# Mutating an antibody against a Streptomyces cupin protein

The target is a cupin domain-containing protein from an unclassified Streptomyces, possibly just one domain of it.

Target sequence: MAGLVRKNFDSADETRPFRDGTGRLDLLMTNGGPVGRAVFEPGWHWTEHVGPLVGTDRCTAAHTAYMVSGRMKIVMDDGESTEYAAGDFMEVAPGHDAWVVGDEACVVLDWTGFGDYAKPRSG

Starting antibody Fv, with heavy (H:) and light (L:) chains each numbered sequentially: VH: QVQLVESGGGLVKPGGSLRLSCAASGFTFSNVHMNWVRQAPGKGLEWVGRIKSKANGGTTDHAAPVKGRFAISRDDSENTLYLQMNSLKTEDTAVYYCTTFLKNSNGTPWEGFDVWGQGTMVTVSS VL: DIQMTQSPSSLSASVGDRVTITCRAGQSIELLVNWYQQKPGKAPKLLIYAANKLQSGVPSRFSGSGSGTDFTLTISSLQREDFATYYCQQYFTGYSFGGGTKVEIK

Every structure and outcome here is a model's prediction, and none comes from the lab.

## Trial 1: L:L32I

L:L32I ranks worse than the starting design, which remains the current lead. In CDR-L1, L:Leu32 packs against the target's Arg19, Pro52 and Leu53 (target residues carry no prefix). Isoleucine reaches the same partners, so the contacts leave the loss unexplained, though branching nearer the backbone may fit less comfortably.

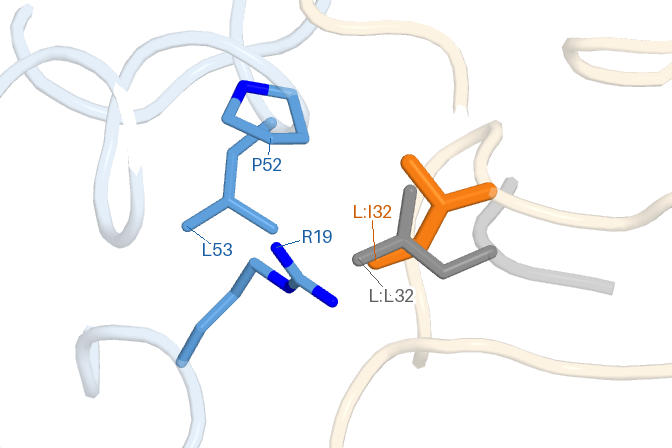
L:L32I beside Arg19, Pro52 and Leu53, with the old side chain gray, the new one orange and target residues blue. Each close-up shows one of several predicted models, with close polar atoms joined by dashes; some don't hold up in repeat predictions, and the text doesn't count them.

## Trial 2: H:G107P, L:Y91A, L:Y95R

These mutations come out far behind in the prediction, with no reliable placement of the antibody. Previously, H:Gly107 grazed Asp57, while L:Tyr91 made a backbone hydrogen bond to Arg19 and L:Tyr95 brushed that arginine. Proline could constrain CDR-H3, alanine could leave a cavity, and arginine could repel Arg19, but these effects cannot be separated.

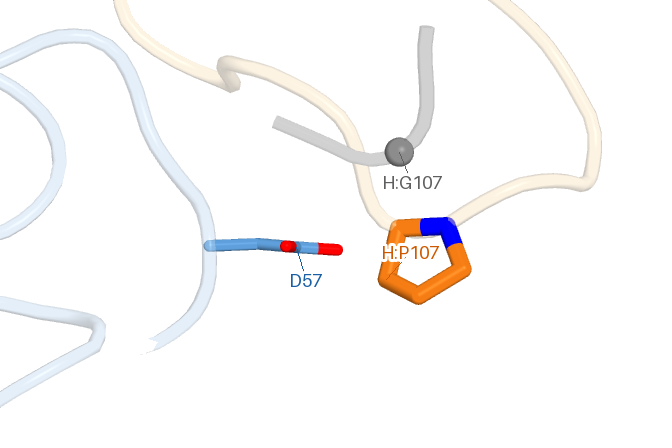
H:G107P near Asp57, with the variant laid onto the earlier pose.

## Trial 3: L:T93D

The predicted effect of L:T93D is about neutral, and it is not kept. L:Thr93 in CDR-L3 rests against Asp20 and hydrogen-bonds to its backbone. Aspartate keeps the packing but loses the bond and brings negative charges together, a cost the ranking does not reflect.

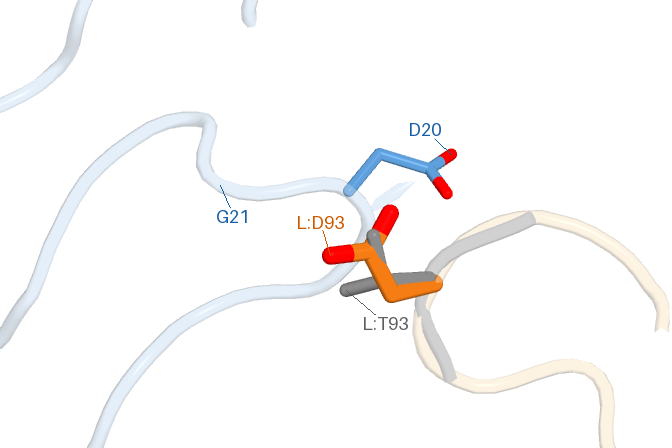
L:T93D beside Asp20 and Gly21.

## Trial 4: H:K52S, L:E30L, L:T93Y

This combination is expected to hurt badly. Serine in CDR-H2 loses the salt bridge from H:Lys52 to Glu48, and the antibody adopts a different pose. L:Leu30 grazes Arg58 and Val75, whereas L:Glu30 lay against Leu53, and L:Tyr93 meets Trp99 instead of Asp20. Losing a charged anchor may contribute to the move.

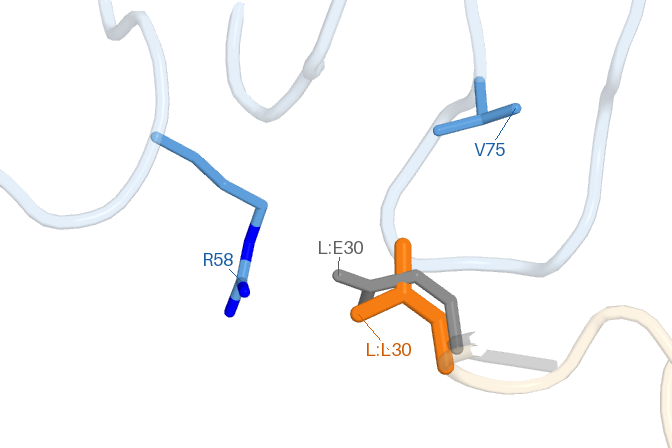
L:E30L near Arg58 and Val75, with the old binder laid onto the new pose.

## Trial 5: H:K52R, H:T108S, L:T93D

Together these rank better, and all three enter the current lead. H:Lys52 paired only with Glu48, but arginine's broad charged tip bridges to both Asp20 and Glu48, and it also packs against the latter. H:Ser108 gives up threonine's contact with Gly55, L:Asp93 again crowds Asp20 with like charge, and H:Arg50 nears the positive Arg19. Since L:T93D was neutral alone, the arginine is a plausible source of the gain, though it is not tested separately.

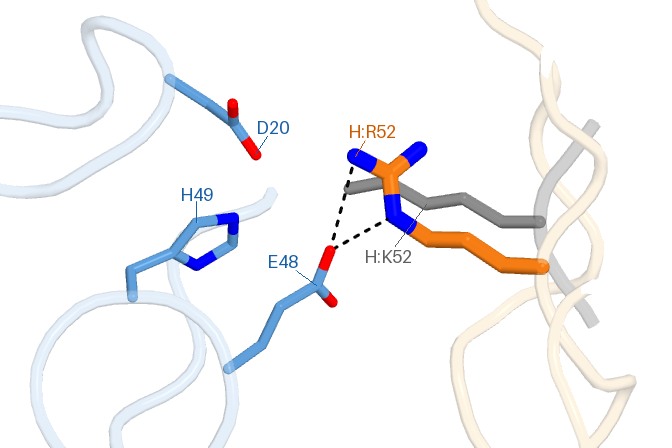
H:K52R with Asp20, Glu48 and His49.

## Trial 6: H:R52Y, L:E30D, L:Y91L

The variant comes out behind the current lead in the prediction. H:Tyr52 replaces arginine's salt bridges with hydrogen bonds to Asp20 and His49, and the shorter L:Asp30 hardly reaches Leu53. L:Leu91 preserves the backbone bond to Arg19. Glu48 gains a hydrogen bond from H:His33 but also has the negative H:Glu111 nearby, so poorer charge matching may be involved.

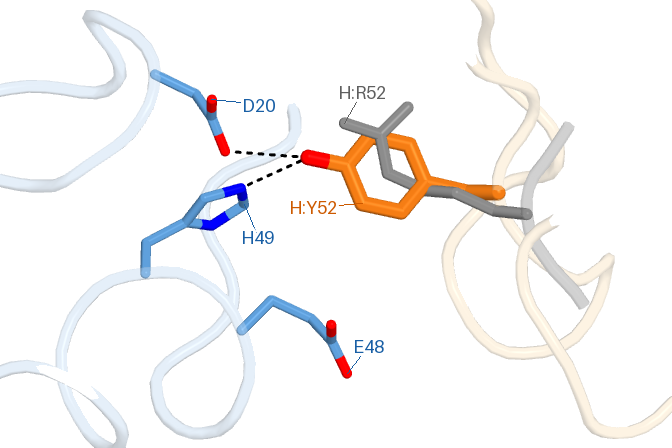
H:R52Y with Asp20, Glu48 and His49.

## Trial 7: H:N106D, L:L32Q, L:Y91F

Here the predicted effect is strongly negative. L:Gln32 hydrogen-bonds to the Pro52 backbone and still touches Leu53, but loses leucine's packing on Arg19 and Pro52. H:Asp106 loses a faint contact with Asp57, L:Phe91 retains the backbone bond to Arg19, and H:Trp110 picks up Leu53. A polar amide may suit this greasy patch poorly, although the other mutations could share the blame.

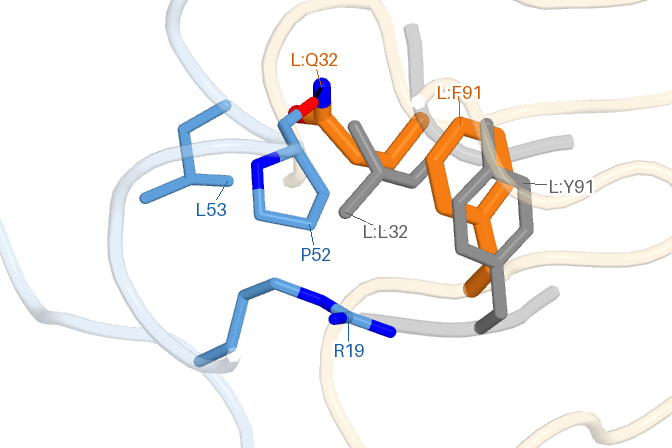
L:L32Q and L:Y91F near Arg19, Pro52 and Leu53.

## Trial 8: L:D93H

L:D93H is expected to help and joins the current lead. Histidine still packs against Asp20, removes the neighbouring negative charge and adds a hydrogen bond to the Gly21 backbone. A largely uncharged ring that can donate a hydrogen bond plausibly suits this acidic loop. Elsewhere, H:Trp110 gains contact with Arg121, while H:Arg52 lets go of Asp20 and keeps Glu48.

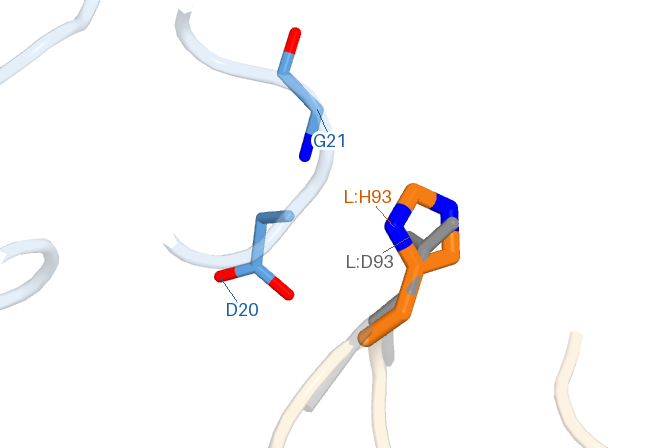
L:D93H beside Asp20 and Gly21.

## Trial 9: H:P109L, L:L32T, L:G94L

This set ranks far worse. The pose shifts, and H:Leu109 lies against Glu48, whereas proline covered Gly55 and Thr56. The smaller L:Thr32 keeps Pro52 and Leu53 but loses Arg19, while L:Leu94 preserves glycine's backbone bond to Asp20. H:Arg50 loses its salt bridge to Glu48, and the negative H:Glu111 approaches that residue. With so much rearranged, no single cause stands out.

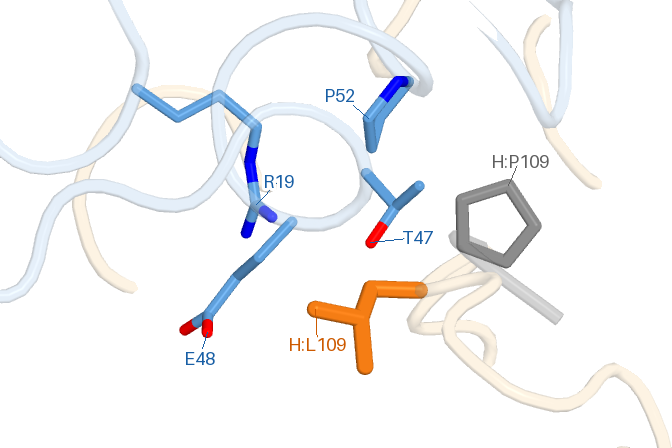
H:P109L with Arg19, Thr47, Glu48 and Pro52, the old binder laid onto the new pose.

## Trial 10: H:R52F, H:G107L, L:F92L

The prediction puts this variant far behind and finds no trustworthy pose. Phenylalanine cannot replace the charge that H:Arg52 offers Glu48, and leucine adds bulk where H:Gly107 skimmed Asp57. L:F92L removes a ring that lay against Pro17 and Leu53. Any of these could unsettle the complex.

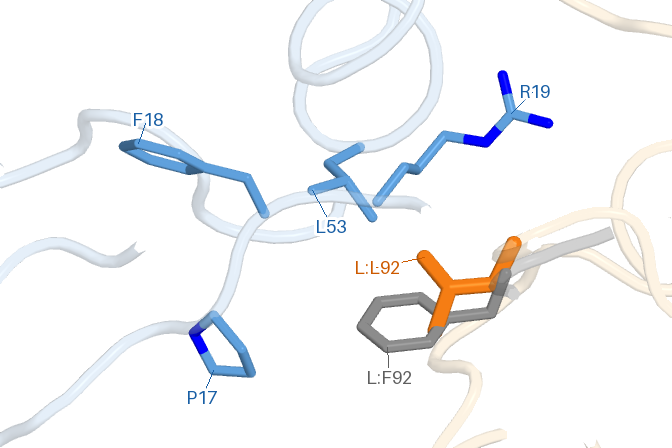
L:F92L near Pro17, Phe18, Arg19 and Leu53, with the variant laid onto the earlier pose.

## Trial 11: H:G107D, L:Y91W, L:Y95L

These mutations rank about level with the current lead and are not kept. L:Trp91 retains the backbone bond to Arg19 and adds packing against Arg19 and Pro52. H:Asp107 and L:Leu95 lose faint contacts with Asp57 and Arg19, respectively. The H:Arg50 bridge to Glu48 and the H:Trp110 contact with Arg121 also disappear, so gains and losses may cancel.

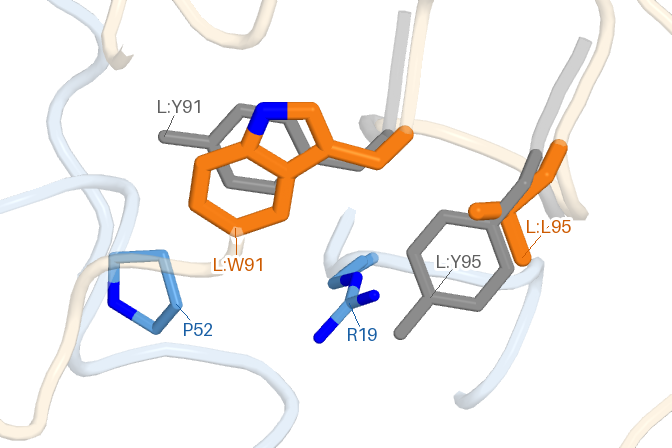
L:Y91W and L:Y95L near Arg19 and Pro52.

## Trial 12: H:R50N, L:L31A, L:F92W

This trio is expected to hurt. H:Asn50 gives up the salt bridge to Glu48, and L:Ala31 loses leucine's packing against Arg121. L:Trp92 extends the ring's reach to Phe18 and Arg19, and L:Tyr95 gains a hydrogen bond to Arg19, but L:His93 loses its bond to Gly21. The larger ring apparently cannot offset the losses.

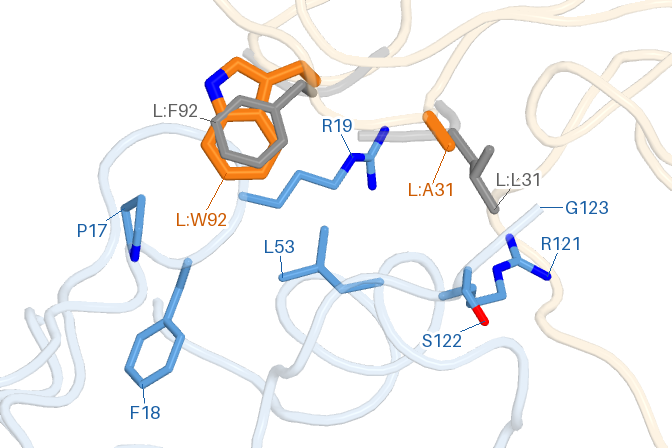
L:F92W and L:L31A with target residues including Pro17, Phe18, Arg19, Leu53 and Arg121.

## Trial 13: L:L32M, L:A50W, L:K53D

A large negative effect is predicted for these mutations. L:Met32 keeps leucine's partners. In CDR-L2, L:Trp50 packs against Gly55 and Arg121, which alanine only grazed, and L:Asp53 turns a like-charge encounter with Arg121 into a salt bridge. These favorable-looking contacts do not explain the result.

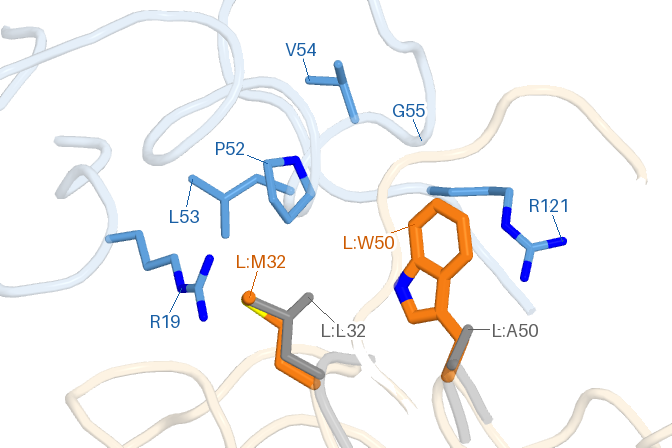
L:L32M and L:A50W with target residues including Arg19, Pro52, Leu53, Gly55 and Arg121.

## Trial 14: H:P109L

On its own, H:P109L ranks worse. Leucine touches Gly55 and Thr56 just as proline does, so proline's value may lie in shaping CDR-H3. The H:Arg50 bridge to Glu48 is lost too, but that also happened in trial 11 without a net penalty.

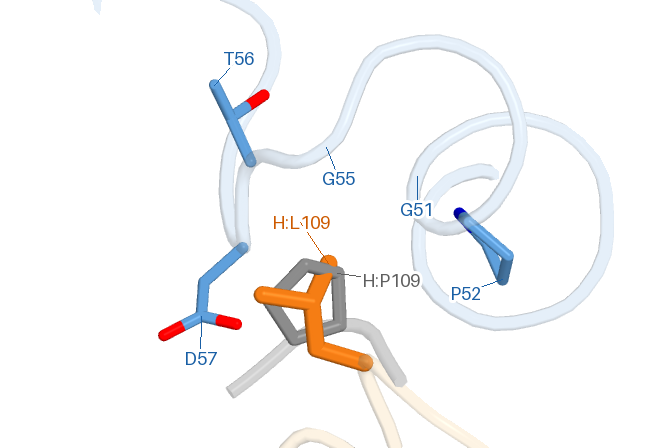
H:P109L with Gly51, Pro52, Gly55, Thr56 and Asp57.

## Trial 15: L:L31Y, L:A50M, L:K53F

This design comes out behind in the prediction. L:Tyr31 keeps leucine's contact with Arg121, adds Pro120 and hydrogen-bonds to the Leu53 backbone. L:Met50 and L:Phe53 both pack against Arg121, with the former adding a backbone bond, while H:Trp110 loses that contact. Arg121 lies near the end of the target chain and may be too mobile to reward extra packing.

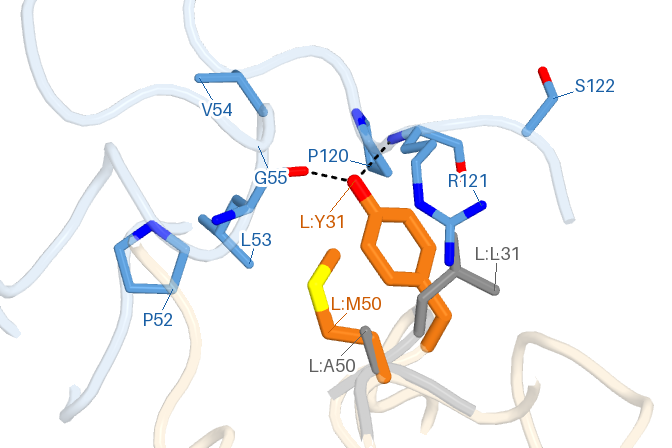
L:L31Y and L:A50M with target residues including Leu53, Pro120 and Arg121.

## Trial 16: H:W110H

H:W110H is expected to make little difference and is not adopted. The smaller ring loses tryptophan's packing against Gly55 and Arg121, and L:Leu31 also leaves Arg121. H:Arg52 regains Asp20 as H:Arg50 loses Glu48. The tryptophan's contacts therefore seem dispensable, or at least easily compensated.

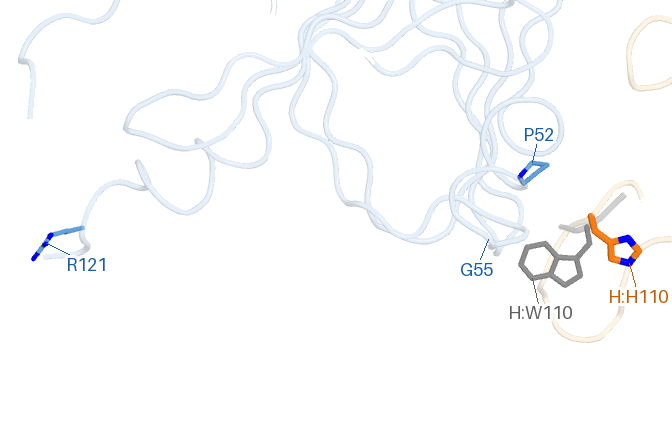
H:W110H near Pro52, Gly55 and Arg121.

## Trial 17: H:F101R, H:W110L, L:H93D

These changes rank much worse. Neither residue at H:101 holds a steady target contact, and H:Leu110 loses Gly55 and Arg121. L:Asp93 gives up the Gly21 bond and restores the like charge beside Asp20. That reverses trial 8 and probably contributes, while the new charge in CDR-H3 might disturb the loop itself.

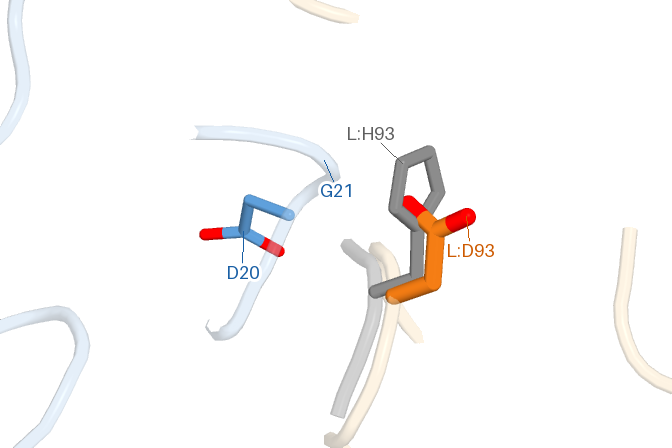
L:H93D beside Asp20 and Gly21.

## The best design

The design from trial 8 is the overall best. It carries H:K52R, H:T108S and L:T93H, ranks better than the start and has a confidently predicted interface.

Its sequence: VH: QVQLVESGGGLVKPGGSLRLSCAASGFTFSNVHMNWVRQAPGKGLEWVGRIRSKANGGTTDHAAPVKGRFAISRDDSENTLYLQMNSLKTEDTAVYYCTTFLKNSNGSPWEGFDVWGQGTMVTVSS VL: DIQMTQSPSSLSASVGDRVTITCRAGQSIELLVNWYQQKPGKAPKLLIYAANKLQSGVPSRFSGSGSGTDFTLTISSLQREDFATYYCQQYFHGYSFGGGTKVEIK

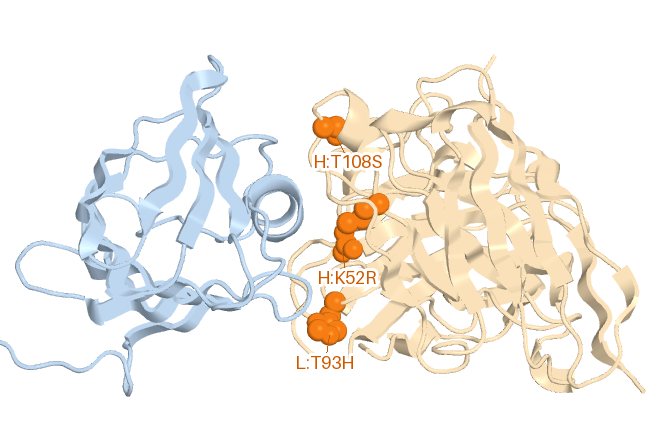
The whole final complex, with the target pale blue, the binder pale orange and side chains that differ from the start as orange spheres.

## What this target wants from a binder

The predictions favor positive charge facing Glu48, supplied by H:Arg50 and H:Arg52. Every uncharged replacement at these positions falls behind, though always alongside other mutations. Nearby, H:Asn56 hydrogen-bonds to His45.

Along the loop from Arg19 to Gly21, they favor hydrogen bonding and matched charges. H:Glu111 pairs with Arg19, and the backbones of L:Tyr91, L:Phe92 and L:Gly94 grip the loop. The clearest single gain is histidine over aspartate at L:93, beside Asp20 and Gly21.

The nonpolar surface of Pro17, Pro52 and Leu53 appears to want well-fitted hydrophobic side chains: leucine at L:32, where even isoleucine ranks worse, and phenylalanine at L:92. Against Gly55 and Thr56, proline at H:109 is preferred to leucine.

The predictions argue against replacing these close-fitting residues, stripping positive charge from CDR-H2 or building up bulk around Arg121, where richer contacts do not bring a better ranking.